Engineer: The target is a Campylobacter molybdenum ABC transporter ATP-binding protein, possibly just one domain of it: MNVLAGKILSFHHKDEIFLVKVELERGEIFNVLMLDFPSLHAKLNSNIELLFKEDELILSSKEVLLGVENKLSLEIQSFTKGAILSQVFFKDNLSALLSNEAFELLNLAPSQKIFGYIKPSDIMLKV

The starting binder is a nanobody: QVQLQESGGGLVQPGGSLRLSCAASGTNAELFDVGWYRQAPGKERELVASITSDDTTNYAESVEGRFTISRDNVKNTLYLQMNSLKPEDTAMYYCRDFNRLSWGQGTQVTVSS

A model of the two together, with the target as the first chain:
């Protein structure tokens, strides 16, 4: 489970769906789509955590235009190769989980700077 | 590609009012998701009000009911109407565009008797 700290910048909704804009302590601004935002009792400037799974972090060796607006600039520290899955470790205690085939396609190296993308709907908020 | 310039700060007595402006210029100067921050001496910069592209407003608890954020899409200008000012509102005020990560230069607001 990846964890990023941030603060609420804005939120609005249509029906039960909330779009929450969060500024990360790292400096990036993320969107989060969620149904149960009011149950958090969070306000503007509330300190929150963003949680997402390692296999929900989409890696690209180059900056690309995707239909995913949440982007991280990442620096590789290390990686481990398992029987089926490979794990890539980044600065700030972040990691990604990939199939071995996908990992080989990226041709990664330690200290390399790459990009990670996360869908707004794959993020959970926690106070 | 977007430049922000704040104005309207000044010295005011407790209970007074000020209206801050933030003019956007440059290519594609249209404002969508924007907000006002403030930074008091020795404190962290804090967001006090935000407005989304669909005109939904949100306020920090400390200013709710006293401050009003608004936007003029023709002039590409963000406003902060500040009423019932208190000494604790003394700070440098900044506007910010959340989509292009742009900041203004700041305008000083000082509330003192």
């Amino acid at each position: 489970m990846n964890v990023l700290a941030g603060k609420i910048l804005s939120f609005h909704h249509k029906d039960e769906i909330f779009l929450v804009k969060v500024e990360l302590e790292r400096g990036e601004i993320f969107n989060v789509l969620m149904l149960d935002f009011p149950s958090l009792h969070a306000k503007l400037n509330s300190n929150i955590e963003l949680l997402f799974k390692e296999d929900e972090l989409i890696l690209s060796s180059k900056e690309v235009l995707l239909g995913v607006e949440n982007k991280l600039s990442l620096e590789i520290q290390s990686f481990t190769k398992g029987a089926i899955l490979s794990q890539v470790f980044f600065k700030d205690n972040l990691s990604a989980l990939l199939s071995n085939e996908a990992f080989e396609l990226l041709n990664l190296a330690p200290s390399q700077k790459i990009f990670g993308y996360i869908k707004p709907s794959d993020i959970m908020l926690k106070v | 590609q977007v430049q922000l310039q704040e104005s309207g700060g000044g010295l005011v007595q407790p209970g007074g009012s000020l209206r801050l402006s933030c003019a956007a210029s440059g290519t594609n100067a249209e404002l969508f998701d924007v907000g006002w921050y403030r930074q008091a001496p020795g404190k962290e910069r804090e967001l006090v009000a935000s407005i989304t592209s669909d005109d939904t407003t949100n306020y920090a608890e400390s200013v709710e009911g006293r401050f009003t954020i608004s936007r003029d899409n023709v002039k590409n200008t963000l406003y902060l109407q500040m009423n019932s000012l208190k000494p604790e509102d003394t700070a440098m005020y900044y506007c910010r565009d959340f989509n292009r990560l742009s900041w203004g230069q700041g305008t000083q607001v000082t509330v003192s008797s």

Where do they meet?

Analyst: Mostly on target strands carrying Leu9 to His12, Lys21, Glu23, Ile29 and Asn45, plus loop residues Lys43 and Leu44. Structures and outcomes here are all computed, not measured. Numbering is sequential along each chain, with no antibody scheme.

The binder's CDR2 follows one strand: Ser50 and Asn58 hydrogen-bond to the backbone of Leu9 and Phe11, respectively, while Thr52, Asp54 and Thr56 lie against His12. Salt bridges join binder Asp33 (CDR1) to Lys21, Arg96 (CDR3) to Glu23, and Glu61 (framework) to Lys43. Binder Leu47 and Phe98 cover Leu9.

Engineer: What does Ala29Ser/Glu30Arg/Leu101Gln do to binding?

Analyst: It is predicted to enhance binding, so this becomes the incumbent, the design to beat. CDR1 positions 29 and 30 stay off the target. In CDR3, Gln101 reaches target Ile29, which Leu101 did not steadily touch. That may help, but no substitution is isolated.

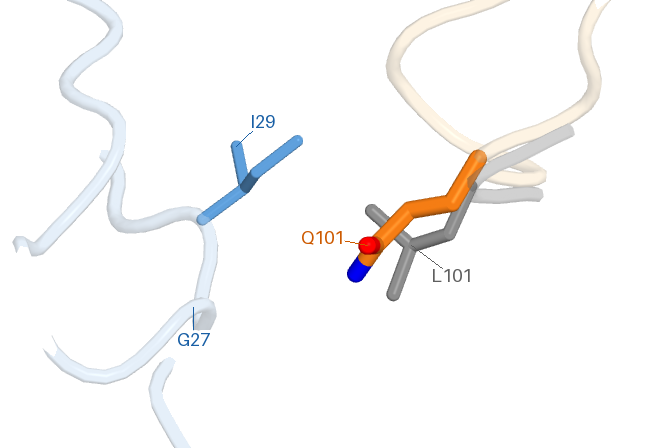
Leu101Gln near target Gly27 and Ile29, with the old side chain gray, the new one orange and target residues blue. In every panel, a dashed line is a polar contact in that particular model; the text goes by what most predictions agree on, which may be fewer bonds.

Engineer: Compared with the incumbent, does Phe98Trp/Asn99Gln improve binding?

Analyst: No, predicted binding declines. The larger Trp98 keeps target Leu9 and Lys21 and adds Ser10 and Ile29, but Gln99 loses the hydrogen bond that the incumbent's Asn99 makes to Lys21. Despite small gains in CDR2, binder Thr52 leaves His12 and Gln101 leaves Ile29, so the bigger ring may displace its neighbours.

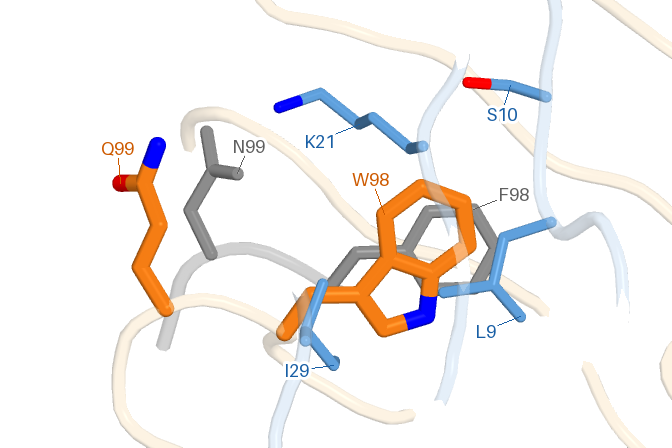
Phe98Trp/Asn99Gln with target Leu9, Ser10, Lys21 and Ile29.

Engineer: Rate Asn58Glu/Phe98Val as a modification.

Analyst: Very harmful, most likely: no reliable complex is predicted. Binder Asn58 bonded to Phe11's backbone and rested against Phe11 and Leu44, a greasy setting for a charge. Valine could also leave a gap where Phe98 covered target Leu9 and Lys21. Either might be responsible.

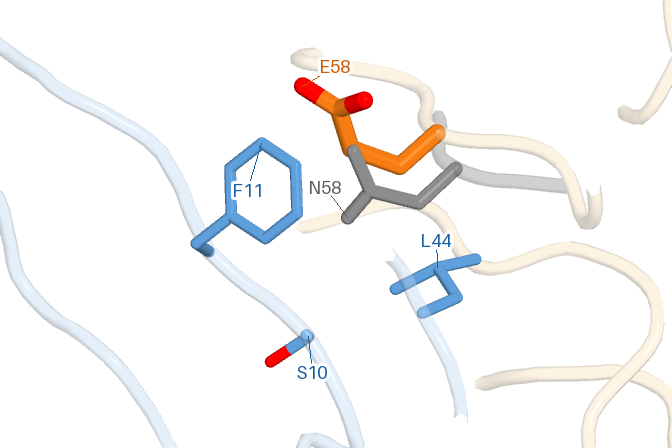
Asn58Glu with target Ser10, Phe11 and Leu44.

Engineer: With Asp33Asn/Ser50Gly/Tyr59Phe, would the complex be more or less stable?

Analyst: Far less stable, by prediction, with no dependable binding position. Asn33 lacks the charge that paired with target Lys21, and Gly50 lacks the hydroxyl that bonded to Leu9's backbone. Tyr59, in CDR2, only grazed target Leu44, so the first two are likelier causes.

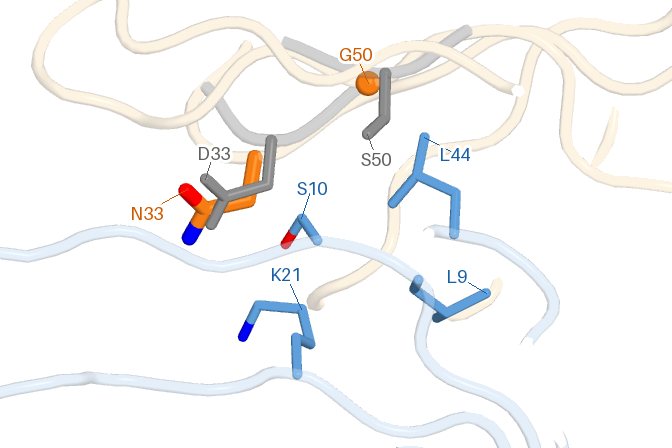
Asp33Asn/Ser50Gly with target Leu9, Ser10, Lys21 and Leu44.

Engineer: If we make Asp33Glu/Thr52Lys, do we lose affinity?

Analyst: Yes, predicted affinity falls sharply, and the binder finds no convincing placement. Glu33 keeps the charge but may overshoot target Lys21. Lys52 puts a long, positive chain where compact threonine met His12. Their effects can't be separated.

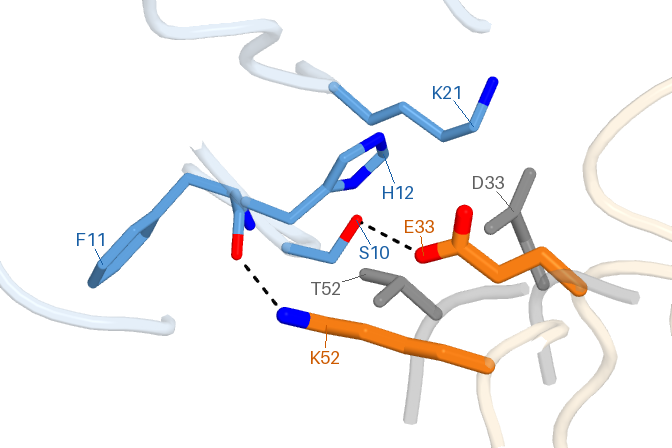
Asp33Glu/Thr52Lys with target Ser10, Phe11, His12 and Lys21.

Engineer: Predict the consequence of Asn58Ile/Tyr59Asn for target engagement.

Analyst: Probably no change, and the incumbent stays. Ile58 gives up the bond to target Phe11's backbone but lies against Ser10, Phe11 and Leu44, so hydrophobic contact may compensate. Asn59 skims Leu44 just as tyrosine did.

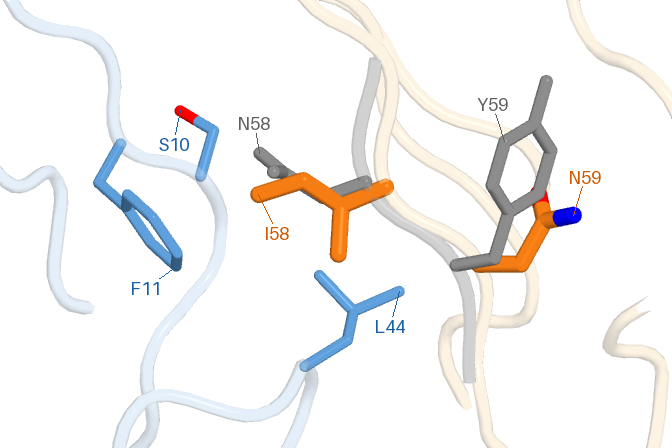
Asn58Ile/Tyr59Asn with target Ser10, Phe11 and Leu44.

Engineer: Explain what Asp54Asn/Thr56Ile/Gln101Leu does to binding.

Analyst: It is expected to impair binding. Ile56 still meets target His12, but Asn54 and the unchanged Thr52 both let go of it, which may be the cost. Leu101 touches target Ile29 here, so that contact doesn't require glutamine.

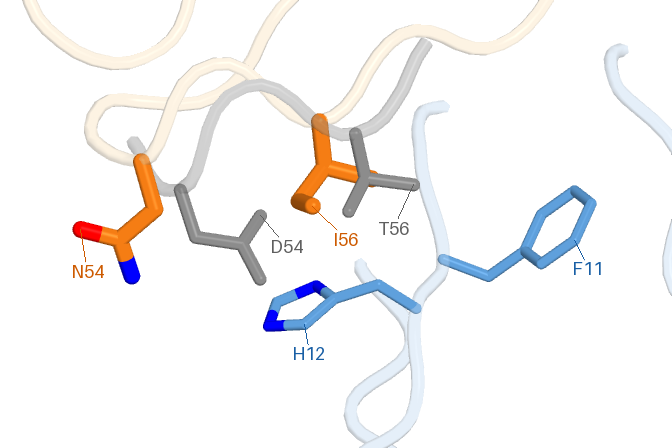
Thr56Ile/Asp54Asn with target Phe11 and His12.

Engineer: Does Ser50Tyr/Tyr59Phe bind better than the incumbent?

Analyst: No, predicted binding declines steeply, leaving no trustworthy complex. Tyrosine is probably too big for the spot where Ser50 reached target Leu9's backbone. Both rounds that replace Ser50 also carry Tyr59Phe, so serine's importance remains an inference.

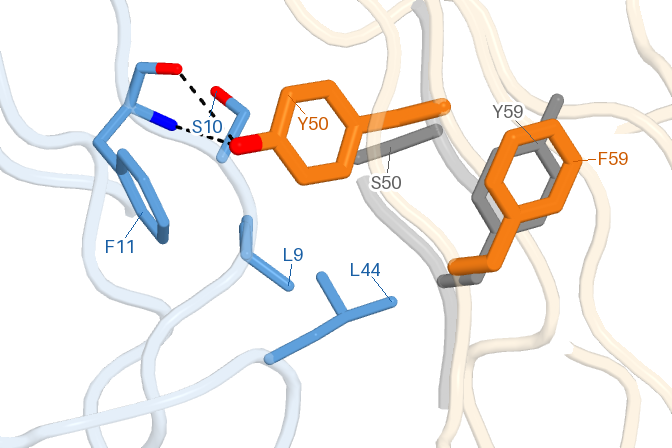
Ser50Tyr/Tyr59Phe with target Leu9, Ser10, Phe11 and Leu44.

Engineer: How would you rate Asp33Pro/Asn58Asp?

Analyst: Most likely very harmful, as the modelled binder has no settled position. Pro33 can't form the salt bridge to target Lys21 and may distort the binder's backbone. Asp58 keeps asparagine's shape but trades its hydrogen-bond donor for a charge beside Phe11 and Leu44.

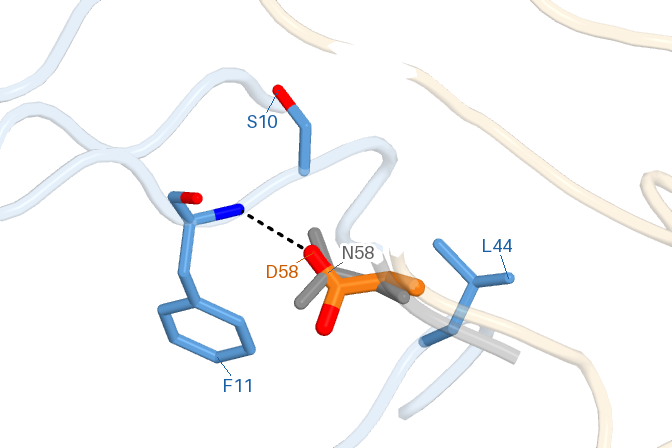
Asn58Asp with target Ser10, Phe11 and Leu44.

Engineer: Would Tyr59Asn/Asn99Trp make the complex more or less stable?

Analyst: About equally stable in the prediction, so neither is kept. Position 59 stays marginal at target Leu44. Trp99 loses the hydrogen bond to Lys21, and binder Asp33 exchanges its salt bridge for a hydrogen bond to Ser10. Those polar links to Lys21 appear dispensable in this setting.

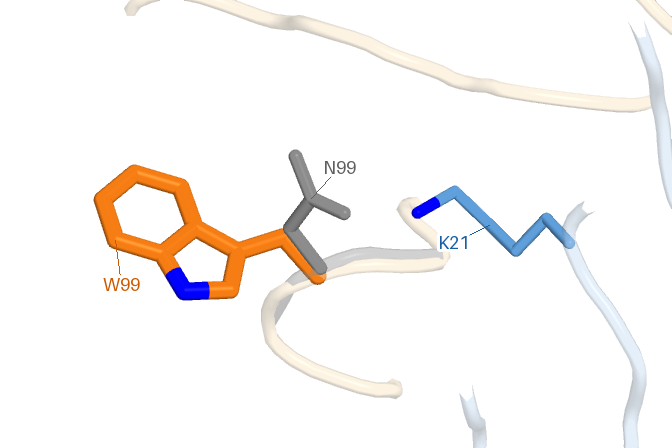
Asn99Trp with target Lys21.

Engineer: Do we lose affinity with Tyr59Asn/Arg96Met?

Analyst: Yes, computed affinity falls. Met96 touches target Ile29 but cannot replace arginine's salt bridge to Glu23, which takes a hydrogen bond from binder Tyr37 instead. Asn59 still only brushes Leu44 and appeared in both even rounds, so the lost charge pair is the likelier cause.

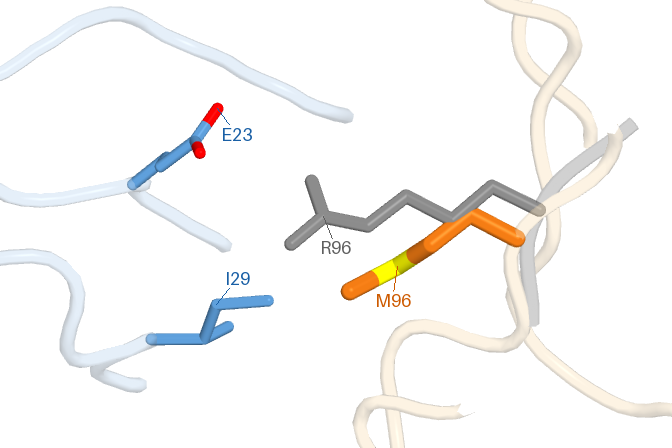
Arg96Met with target Glu23 and Ile29.

Engineer: What do you predict for engagement with Thr52Pro/Tyr59Leu?

Analyst: Probably stronger engagement, and this becomes the incumbent. Pro52 keeps threonine's contact with target His12 and adds Ser10. Its compact ring may fit the strand while stiffening CDR2. Leu59 remains at the fringe of Leu44, so the contacts point to proline without proving it.

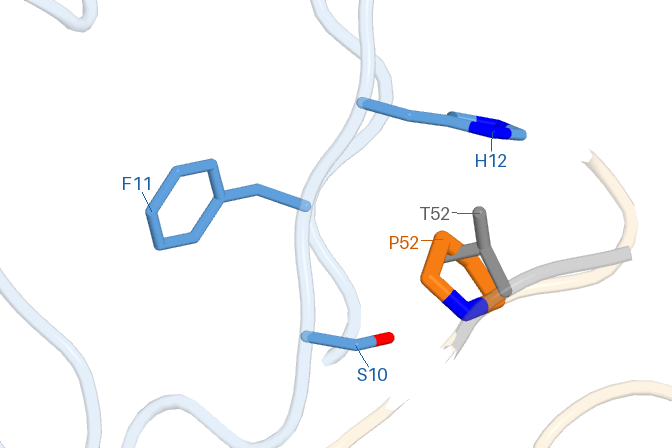
Thr52Pro with target Ser10, Phe11 and His12.

Engineer: What does Asn58Phe/Asn99Thr do to binding?

Analyst: It impairs predicted binding. Phe58 still covers target Ser10, Phe11 and Leu44 but loses the backbone bond, and Thr99 loses the bond to Lys21. Binder Thr56 leaves His12, while Tyr37 gains a bond to Glu23. Earlier designs lost either asparagine's bond and stayed level, so the ring's bulk or the combined loss may matter.

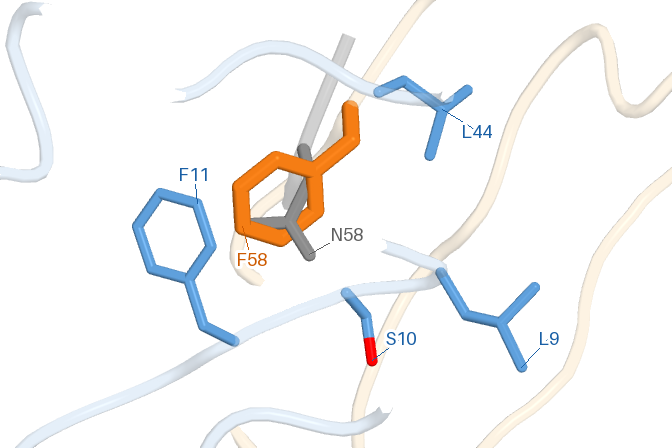
Asn58Phe with target Leu9, Ser10, Phe11 and Leu44.

Engineer: Against the incumbent, does Ser53Thr/Asp54Pro improve binding?

Analyst: Yes, predicted binding improves, and both substitutions carry forward. Thr53 settles against target His12, which serine hardly reached, and binder Asp33 gains a hydrogen bond to Ser10. Pro54 gives up aspartate's contact with His12, hydrogen bond included. It may shape the CDR2 turn instead, though neither substitution is tested alone.

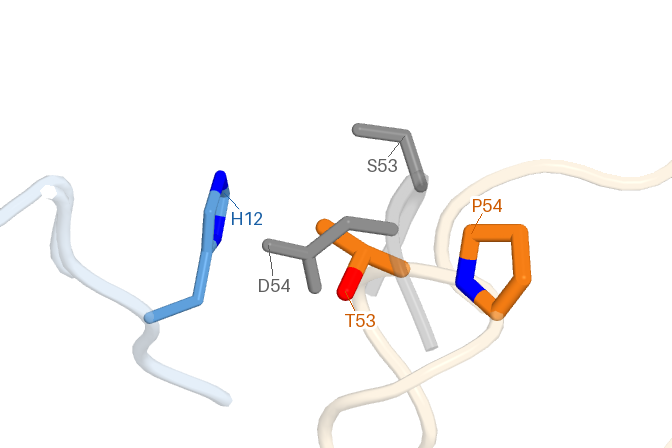
Ser53Thr/Asp54Pro with target His12.

Engineer: Rate Asp33Asn/Leu59Ile/Arg96Tyr.

Analyst: Very harmful, most likely, with no credible complex predicted. Asn33 neutralizes the residue lying by target Ser10 and Lys21, and Tyr96 removes Glu23's positive partner. Leu59 was peripheral, so I suspect the lost charges.

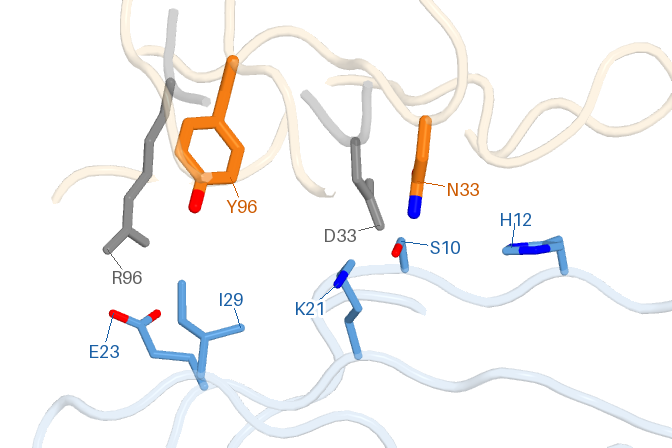
Asp33Asn/Arg96Tyr with target Ser10, His12, Lys21, Glu23 and Ile29.

Engineer: Is the complex more or less stable with Pro52Thr/Pro54Asp/Thr56Tyr?

Analyst: Much less stable, as modelled. Thr52 keeps target His12 but loses Ser10, Asp54 only skirts His12, and Tyr56 touches it as threonine did. Binder Thr53 leaves His12, and the hydrogen bonds from Asp33 to Ser10 and Asn99 to Lys21 go. Removing both prolines while adding bulk may unseat the loop.

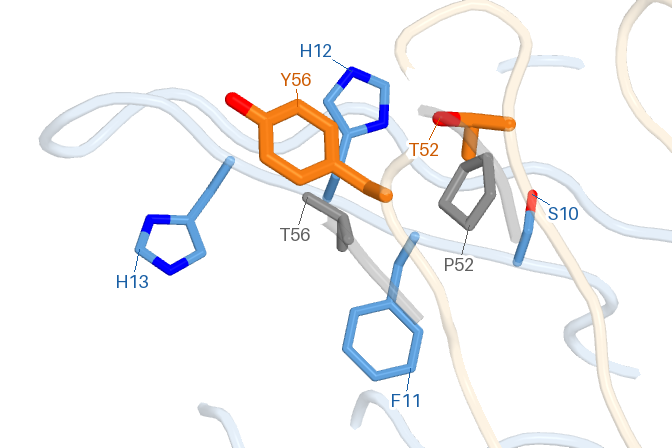
Pro52Thr/Thr56Tyr with target Ser10, Phe11, His12 and His13.

Engineer: If we make Pro52Glu/Asn58Ser, does affinity drop?

Analyst: Yes, expected affinity drops heavily, and no binding arrangement is well supported. Glu52 puts a flexible, charged chain where proline fitted against target Ser10 and His12. Ser58 may be too short to reach Phe11 and Leu44 as asparagine did.

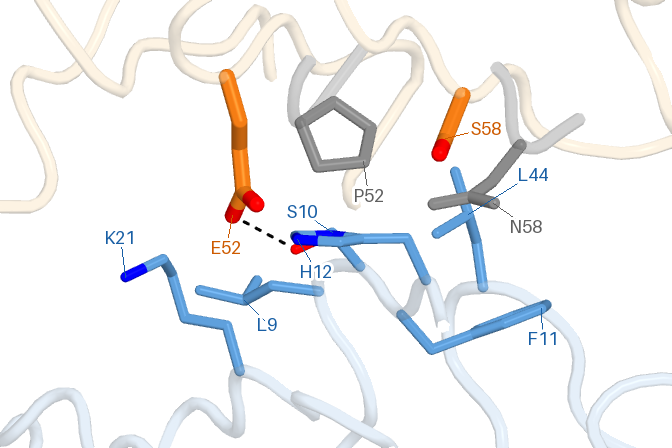
Pro52Glu/Asn58Ser with target Leu9, Ser10, Phe11, His12, Lys21 and Leu44.

Engineer: Predict the effect of Pro52Thr/Thr56Ser on engagement.

Analyst: Probably far weaker engagement. Thr52 now keeps target Ser10 but loses His12. Ser56 retains His12 and even adds a bond to Phe11's backbone, yet binder Thr53 again leaves His12 and Asp33 loses its bond to Ser10. Both Pro52Thr rounds share these losses, suggesting that proline positions this loop, although both also alter Thr56.

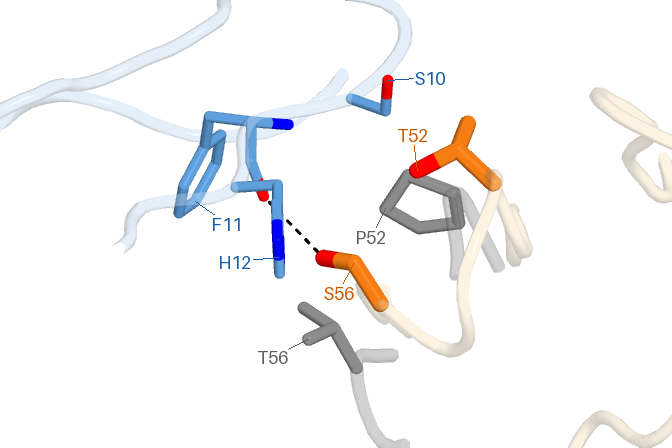
Pro52Thr/Thr56Ser with target Ser10, Phe11 and His12.

Engineer: Explain what Asn58Asp/Leu59Asp does to binding.

Analyst: It is predicted to impair binding, and the binder shifts. Asp58 loses hold of target Phe11 and Leu44, while Asp59, at a formerly marginal position, meets His12 and hydrogen-bonds to His13. Binder Pro52 moves from Ser10 to Phe11, and Glu61 abandons its Lys43 salt bridge for Phe11 and Leu44. The new contacts apparently don't repay the old ones.

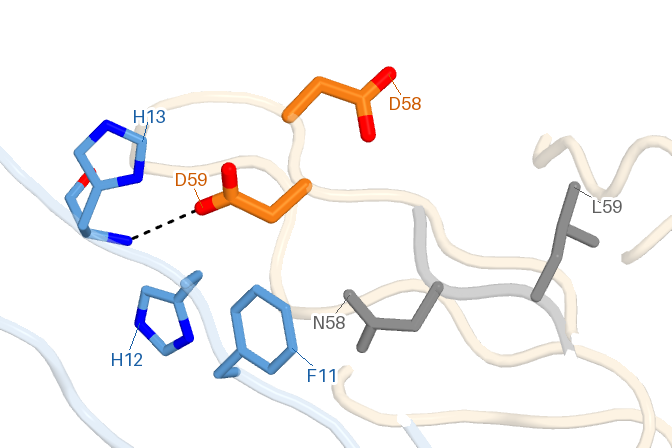
Leu59Asp/Asn58Asp with target Phe11, His12 and His13, the old binder overlaid on the new pose.

Engineer: Which design comes out best overall?

Analyst: The incumbent from the Ser53Thr/Asp54Pro round. It carries Ala29Ser/Glu30Arg/Thr52Pro/Ser53Thr/Asp54Pro/Tyr59Leu/Leu101Gln, has a confidently modelled interface and is predicted to bind far better than the start.

Its sequence is: QVQLQESGGGLVQPGGSLRLSCAASGTNSRLFDVGWYRQAPGKERELVASIPTPDTTNLAESVEGRFTISRDNVKNTLYLQMNSLKPEDTAMYYCRDFNRQSWGQGTQVTVSS

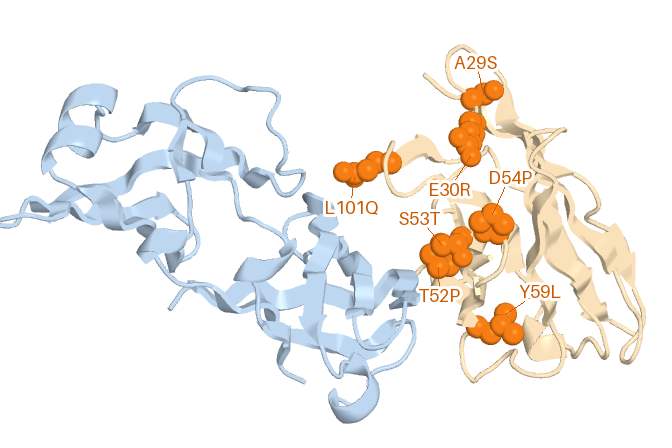
The whole final complex, target pale blue and binder pale orange, with side chains that differ from the start as orange spheres.

Engineer: So what does this target want from a binder?

Analyst: The predictions favor a compact CDR2 against the target strand from Leu9 to His12: a small hydrogen-bonding serine at 50, prolines at 52 and 54, and threonines at 53 and 56 flanking His12. Position 58 suits asparagine, with isoleucine apparently tolerated.

They also favor Arg96 opposite target Glu23, and Asp33 by Ser10 and Lys21, even though its salt bridge is absent from the final design. Phe98 supplies a medium-sized aromatic over Leu9. Framework Leu47, against Leu9 and Leu44, and Glu61, paired with Lys43, persist but were never varied. Positions 59 and 99 look more permissive, and 101 adds contact with Ile29.

The predictions disfavor designs that replace Asp33, Ser50 or Arg96, resize Phe98, put a charge at 52 or 58, or remove Pro52 once the loop is built around it. Every round changes several residues, so these preferences are inferences from combinations.